Substitutions in a minibinder against the head-to-tail stopper

Sequence of the target, the head-to-tail stopper: MFEVIDSTGTARATITVKVKDAPALTATHQTRQFQPVHLVFTFEYRPEMFDGKTVHRWTPVAITARGPRILKPSPNGAPRYGVEELTHNPSSMTSHPEWLRQLAAELVPSGAVRMGWL

Sequence of the starting minibinder: MLVRMRIEIENGEKPKEGQKLVVLVEFLGRYFAFIFEYRNGEFVLIEAKEISKEEAERYMAIPPVIPDGVPDFEFEVKN

Predicted structure:
């Protein structure tokens, strides 16, 4: 039986996953591509009402892919690098490649984190 | 696969000296337990282990808490 605890706190968990050989992504509203090397999943821990009881649930709020982008060389020919990000807003289902959405869907039902006193 | 976890807490419960905290992580159908002890104003990791679903269910019976001061931690998920 869950005891309803009136927690005074909220929490945000950030899960960073290092990826290898992921497909290149296009940043939202840009034509430039970048190589994702980190995926960052953000969850918020909030009390919710369920069946007349307060339960605590981790809710996904952001998925960010980050990685380097090779920019045009400087005028002297030296290579230049940037950092690019693409963040998924959970209220938008349209801008991410299927493998990223599939990985996110595997994380979301997991109830990623639970903490308790021993 | 290397996974880094950061838990940022607002208005969390203040831990007491010697108090033990389990952080249970479910990731890709596997379960991991991280056991911390609060020592000298900070959590110290005492144990990190992959656990069975049955052991995870026993930890899930503990009332949930949101404590202040949970440190970043990492774990590796191998296939």
């Amino acid at each position: 039986m869950f005891e309803v605890i009136d927690s005074t706190g909220t929490a945000r968990a950030t899960i960073t996953v290092k990826v290898k050989d992921a497909p290149a992504l296009t940043a939202t509203h840009q034509t430039r591509q970048f190589q994702p090397v980190h995926l960052v999943f953000t969850f918020e821990y909030r009390p919710e009402m369920f069946d007349g009881k307060t339960v605590h649930r981790w809710t996904p709020v952001a998925i960010t892919a980050r990685g380097p982008r090779i920019l045009k060389p400087s005028p002297n020919g030296a290579p230049r690098y940037g950092v690019e990000e693409l963040t998924h807003n959970p209220s938008s289902m349209t801008s991410h490649p299927e493998w990223l959405r599939q990985l996110a869907a595997e994380l979301v039902p997991s109830g990623a984190v639970r903490m308790g006193w021993l | 696969m290397l996974v880094r976890m950061r838990i940022e807490i607002e208005n969390g419960e203040k831990p007491k000296e010697g108090q033990k905290l389990v952080v249970l992580v479910e990731f890709l159908g596997r379960y991991f337990a991280f056991i911390f002890e609060y020592r000298n104003g900070e959590f110290v990791l005492i144990e990190a282990k992959e656990i069975s679903k049955e052991e995870a269910e026993r930890y899930m019976a503990i009332p949930p808490v949101i404590p202040d001061g949970v440190p970043d931690f990492e774990f590796e998920v191998k296939n």

All structures, and all verdicts on whether a change strengthened, weakened or preserved binding, came from computation rather than measurement.

The first candidate, Glu26→Arg, was predicted to bind about as tightly as the starting design. Glu26, on the binder's second strand, lay against target Ser110, whereas arginine hydrogen-bonded to the backbone of target Gly111. Both paired with target Ala112 through the main chain, which may explain why reversing the charge mattered little. The starting sequence remained the working design.

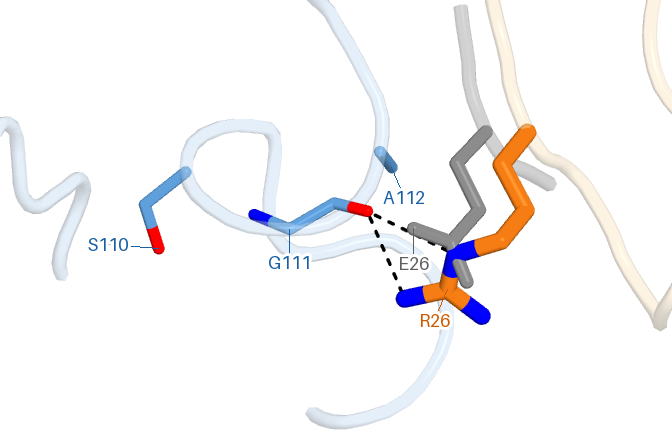
Glu26→Arg beside target Ser110, Gly111 and Ala112, with the old side chain gray, the new one orange and target residues blue. Each close-up shows one of several predicted models, with close polar atoms joined by dashes; the text follows the consensus of the predictions, so the two can differ.

Arg6→Thr with Asn11→Leu was disfavored by the calculation and dropped. Binder Arg6, on the first strand, and Asn11, in the following loop, had made backbone hydrogen bonds with target Thr14 and Gly9, respectively. The candidate could not be placed reliably on the target, so its contacts offered no explanation.

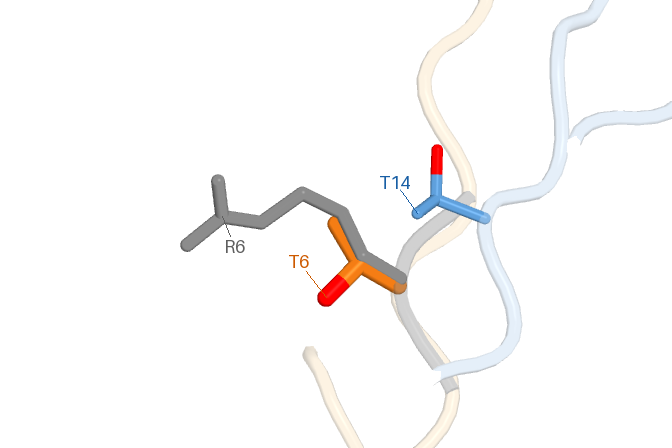
Arg6→Thr near target Thr14, with the candidate laid onto the earlier design's pose.

Met1→Glu left predicted binding essentially unchanged and was not kept. The methionine at the start of the binder's first strand rested against target Val17, which glutamate only grazed. That hydrophobic contact apparently contributed little.

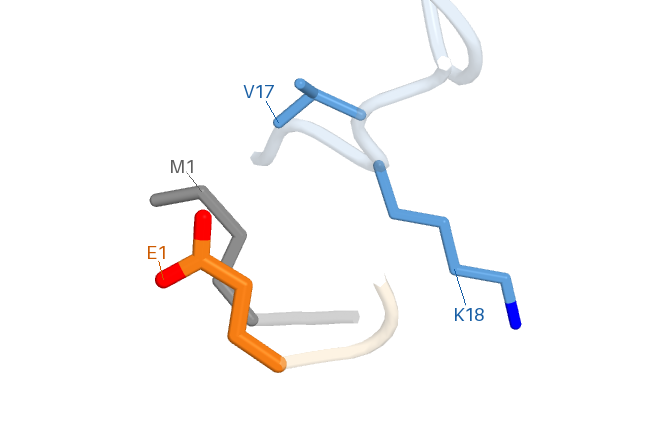
Met1→Glu beside target Val17 and Lys18.

The calculation was indifferent to Lys20→Thr, and the working design kept its lysine. Either residue at this second-strand position lay against target Leu118 and shared a backbone hydrogen bond with it, suggesting that a long, charged side chain was unnecessary there.

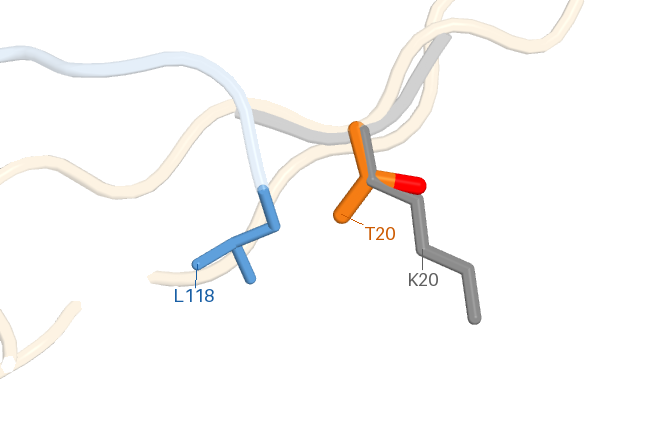
Lys20→Thr beside target Leu118.

Leu21→Trp was predicted to impair binding and was set aside. Leucine, on the binder's second strand, had fitted against target Gly116 and Trp117. The much larger indole may have lacked room there, although the candidate gave no dependable model of the complex in which to check this.

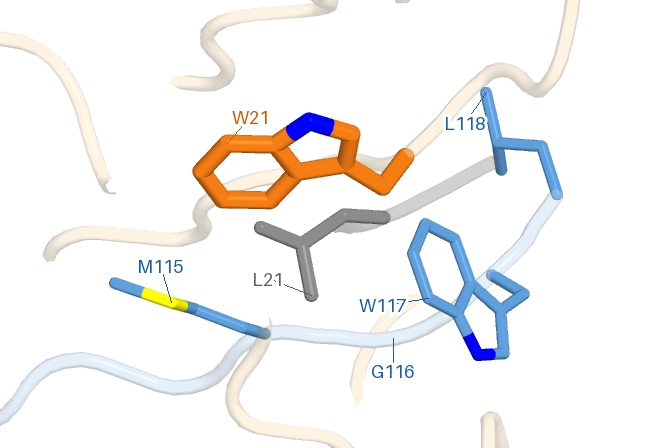
Leu21→Trp with target Met115, Gly116, Trp117 and Leu118.

Combining Ile9→Gln with Asn11→Phe was expected to leave affinity about the same. On the binder's first strand, Ile9 had only brushed target Thr10, Ala11 and Met115, while glutamine settled against Ala11. Binder Phe11 lay on target Gly9 but lacked the backbone hydrogen bond that asparagine had made there. Gains and losses may have cancelled, and the pair was not adopted.

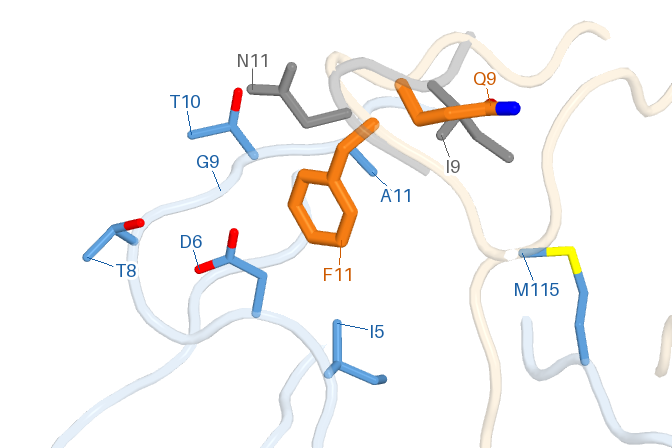
Ile9→Gln and Asn11→Phe among target residues including Gly9, Thr10, Ala11 and Met115.

With Pro71→Thr, the binder was predicted to bind more tightly, and this candidate became the working design. Proline, on the fifth strand, had no lasting contact with the target, and threonine scarcely reached target Met115. Elsewhere, binder Ile9 and Leu21 gained packing against that methionine, and binder Ile66 exchanged target Gly9 for Ile5. Binder Glu10 lost its backbone bond to target Thr10, and binder Leu28 its contact with target Glu106. The benefit was probably indirect: removing proline's backbone constraint may have let the binder settle around target Met115.

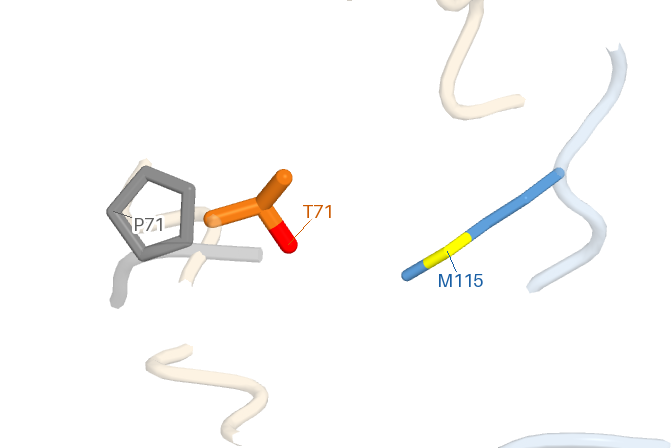
Pro71→Thr near target Met115, with the old binder laid onto the new pose.

Asn11→Glu together with Val22→Phe was inferior by the score and was discarded. Binder Glu11 gave up the contact that asparagine had with target Gly9. On the second strand, Phe22 kept valine's contacts with target Gly116 and Leu118 and added Met115, but other binder residues lost packing against target Val113, Arg114 and Gly116. The ring may have crowded its neighbours, though the two substitutions were not tested separately.

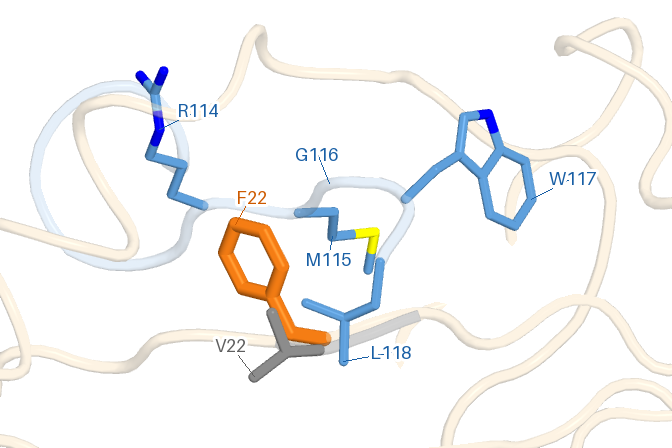
Val22→Phe along the target stretch from Arg114 to Leu118.

The pairing of Ile9→Gln and Leu28→Arg was predicted to improve binding greatly, and both entered the working design. Binder Ile9 had been touching target Ala11, Trp58 and Met115; glutamine kept Ala11 and hydrogen-bonded to target Ser7. In the loop after the second strand, Leu28 had no stable partner, whereas arginine lay along Glu106 on a target helix and formed a salt bridge with it. Binder Phe27 also reached that glutamate, and binder Glu10 regained its backbone bond to target Thr10. Charge pairing was a plausible source of the gain, since the earlier candidate containing Gln9 had been neutral, but neither substitution was isolated.

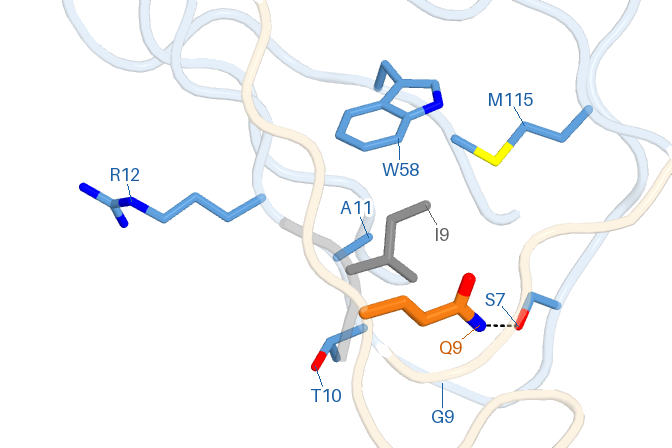
Ile9→Gln among target residues including Ser7, Ala11, Trp58 and Met115.

Ile7→Ser was expected to reduce affinity sharply and was rejected. Isoleucine, on the binder's first strand, had packed against target Val113 and Met115. Serine instead hydrogen-bonded to the backbone of target Thr10, and the pose shifted, with binder Leu2 pairing with target Thr16 in place of Lys18. The branched hydrophobic side chain appeared to help hold the strands in register, something a small polar one could not do.

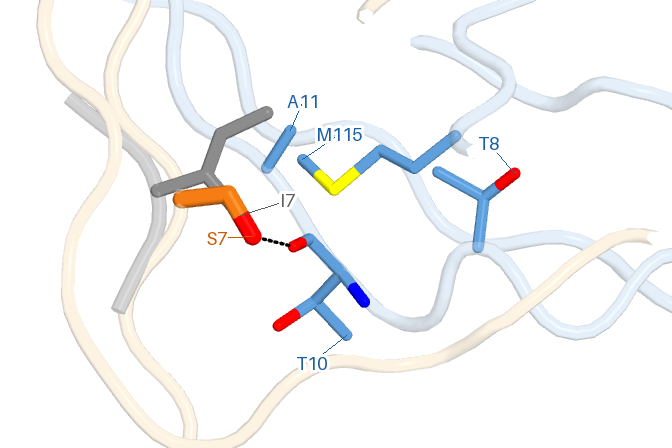
Ile7→Ser near target Thr8, Thr10, Ala11 and Met115, with the old binder laid onto the new pose.

A candidate carrying Val3→Tyr and Pro67→Phe was predicted to bind far more weakly and went no further. On the first strand, tyrosine extended valine's contact with target Val17 to Ile15 and Leu107. In a binder loop, Phe67 met target Met115 and Trp117, as proline had. However, binder Leu2 lost its backbone bond and packing with target Lys18, and binder Gln9 lost its bond to target Ser7. One or both rings may have gained contact at the expense of the surrounding fit.

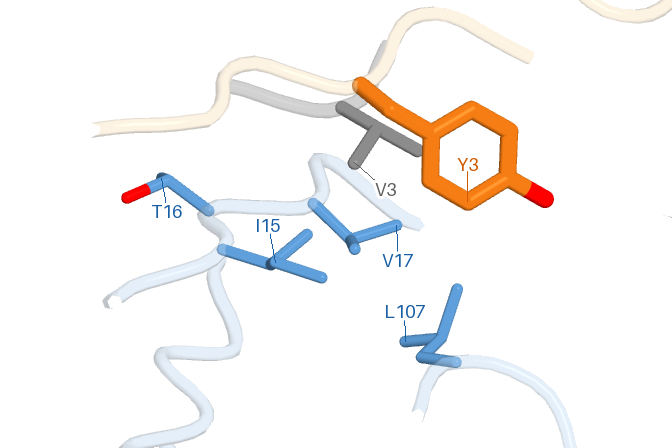
Val3→Tyr with target Ile15, Thr16, Val17 and Leu107.

Gln9→Arg with Arg28→Leu was strongly disfavored by the calculation, so the working design stood. Binder Arg9 stayed against target Ala11 and traded the hydrogen bond to target Ser7 for a salt bridge with target Asp6. Binder Leu28 hardly reached target Glu106 and could not pair with its charge. The new salt bridge evidently did not make up for what was lost, although either substitution could have caused the decline.

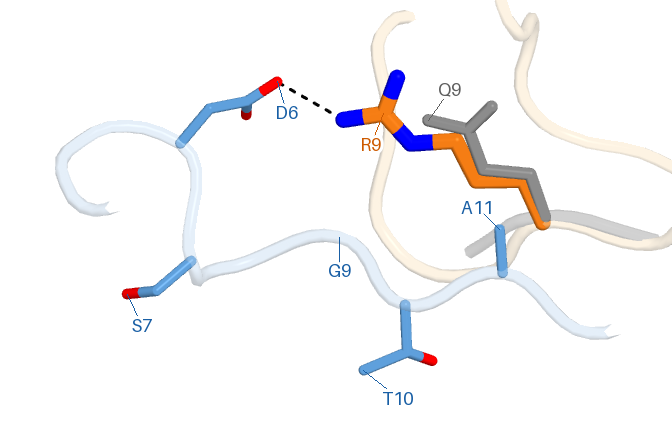
Gln9→Arg with target Asp6, Ser7, Gly9, Thr10 and Ala11.

Leu21→Asn and Leu24→Asp, made together on the second strand, were predicted to impair binding severely and were not retained. Binder Leu21 had covered target Met115, Gly116 and Trp117; asparagine kept the tryptophan contact and hydrogen-bonded to the Gly116 backbone. Binder Asp24 preserved leucine's backbone bond and packing with target Arg114 but formed no salt bridge. Binder Ile7 and Val65 also lost contact with target Val113 and Met115, respectively. A likely cost was stripping water from polar groups placed where leucines had been.

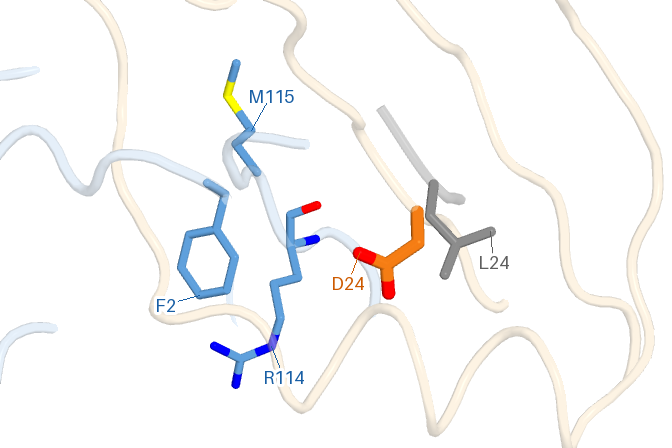
Leu24→Asp beside target Phe2, Arg114 and Met115.

Ile66→Gln was expected to enhance affinity and joined the working design. Isoleucine at this loop position had leaned on target Tyr45. Glutamine kept that contact, added target Gly9 and hydrogen-bonded to target Ser7, while binder Gln9 released that serine and packed against target Met115. An amide seemed to suit this partly polar patch, offering a hydrogen bond that isoleucine's side chain could not make.

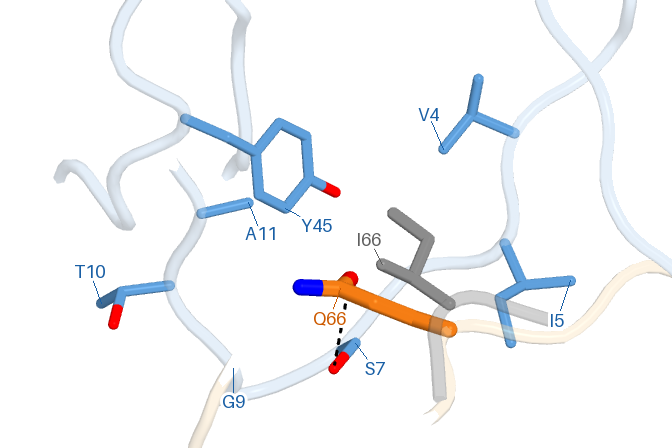
Ile66→Gln among target residues including Ile5, Ser7, Gly9 and Tyr45.

Glu10→His came out about level by the score and was not taken up. Both residues paired the binder's first strand with target Thr10 through the backbone, an interaction that probably depended little on which of the two side chains was present.

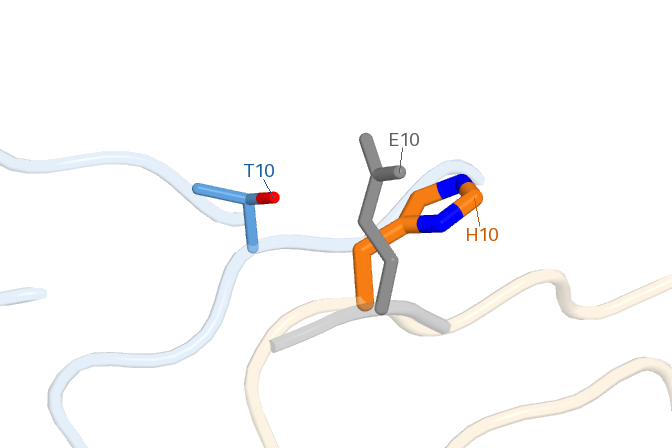
Glu10→His beside target Thr10.

No appreciable change in affinity was predicted for Glu13→Trp, and glutamate stayed. In the loop between the binder's first two strands, it had hydrogen-bonded to and rested on target Trp117, whereas the new tryptophan found no consistent partner. Binder Pro64, Gln66 and Pro67 also lost some packing. The contacts did not explain why these losses were tolerated.

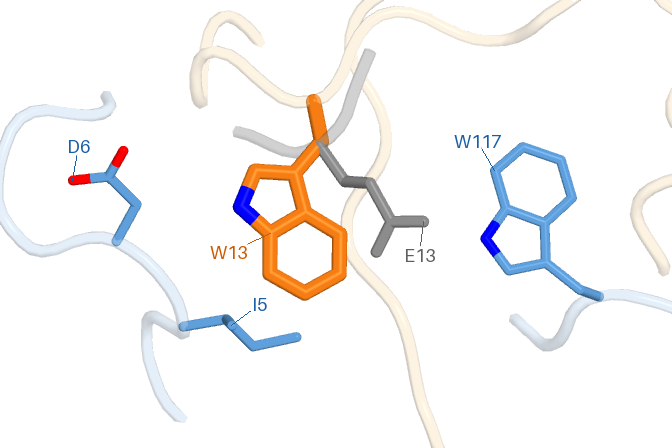
Glu13→Trp with target Ile5, Asp6 and Trp117.

Phe27→Ile was neither favored nor disfavored by the calculation, leaving the working design as it was. At the end of the binder's second strand, the ring had lain across Leu103, Glu106 and Leu107 of the target helix. Isoleucine only skimmed target Glu106, Leu107 and Ala112, so the aromatic packing appeared dispensable.

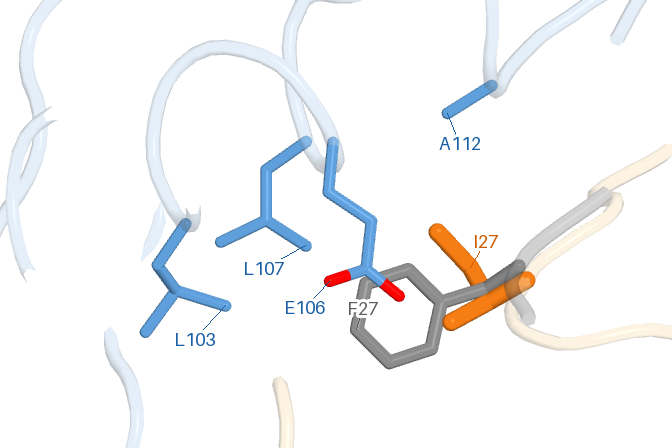
Phe27→Ile with target Leu103, Glu106, Leu107 and Ala112.

With Met1→Gln and Arg28→Phe, the binder was predicted to bind much more weakly, and neither was kept. Binder Met1 had touched target Val17 and Leu103, while glutamine made only glancing contact with target Val17 and Lys18. Binder Phe28 still lay against target Glu106 but without a salt bridge, and binder Phe27 came away from target Leu103 and Glu106. Because Met1→Glu had been neutral in the starting design, losing the arginine was the likelier cause, though this was not tested alone.

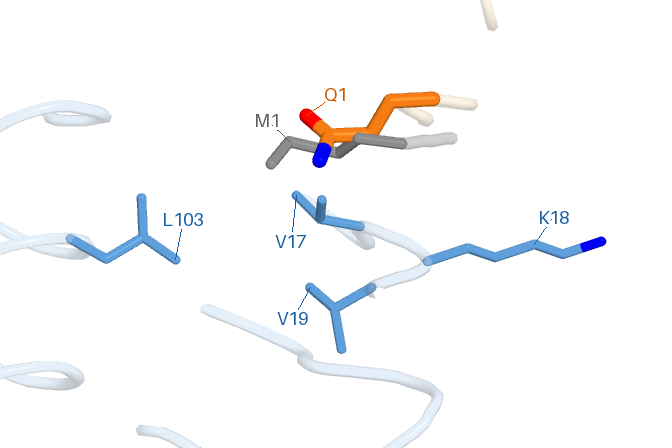
Met1→Gln with target Val17, Lys18, Val19 and Leu103.

The best design overall carried Ile9→Gln, Leu28→Arg, Ile66→Gln and Pro71→Thr. It was predicted to bind far more tightly than the starting design, and its interface was modelled with confidence.

Final sequence: MLVRMRIEQENGEKPKEGQKLVVLVEFRGRYFAFIFEYRNGEFVLIEAKEISKEEAERYMAIPPVQPDGVTDFEFEVKN

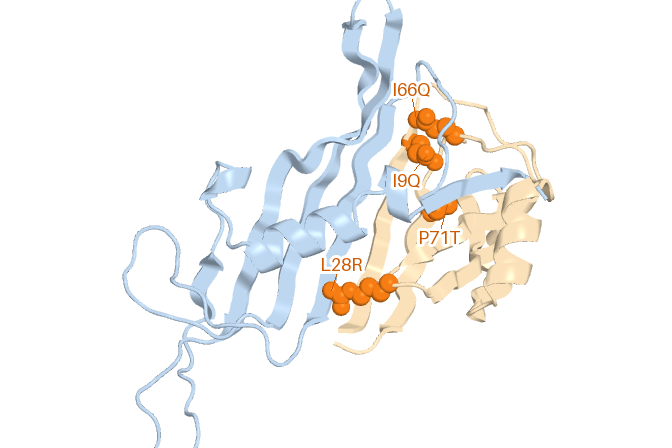
The whole final complex, with the target pale blue, the binder pale orange and the side chains that differ from the start shown as orange spheres.

Taken together, the predictions favored a binder that paired its backbone with two target segments, the first strand running along target Thr10 to Lys18 and the second along target Ala112 to Leu118. Near target Val113 to Trp117, they favored medium-sized aliphatic side chains, most clearly binder Ile7 and Leu21, with Val22 and Leu24 supported only by paired substitutions. Around this core, they preferred binder Arg28 opposite target Glu106, the amide of binder Gln66 beside target Ser7, and threonine over proline at binder position 71. Binder Gln9 belonged to the favored combination, but its contribution was never separated from that of Arg28.

The calculations tolerated the single substitutions tried at binder positions 1, 10, 13, 20, 26 and 27, without rewarding any. They argued against a small polar residue at position 7 and tryptophan at position 21. On the less direct evidence of pairs, they also argued against polar replacements for the second-strand leucines, aromatic rings in place of binder Val3, Val22 or Pro67, and giving up the positive charge that faced target Glu106.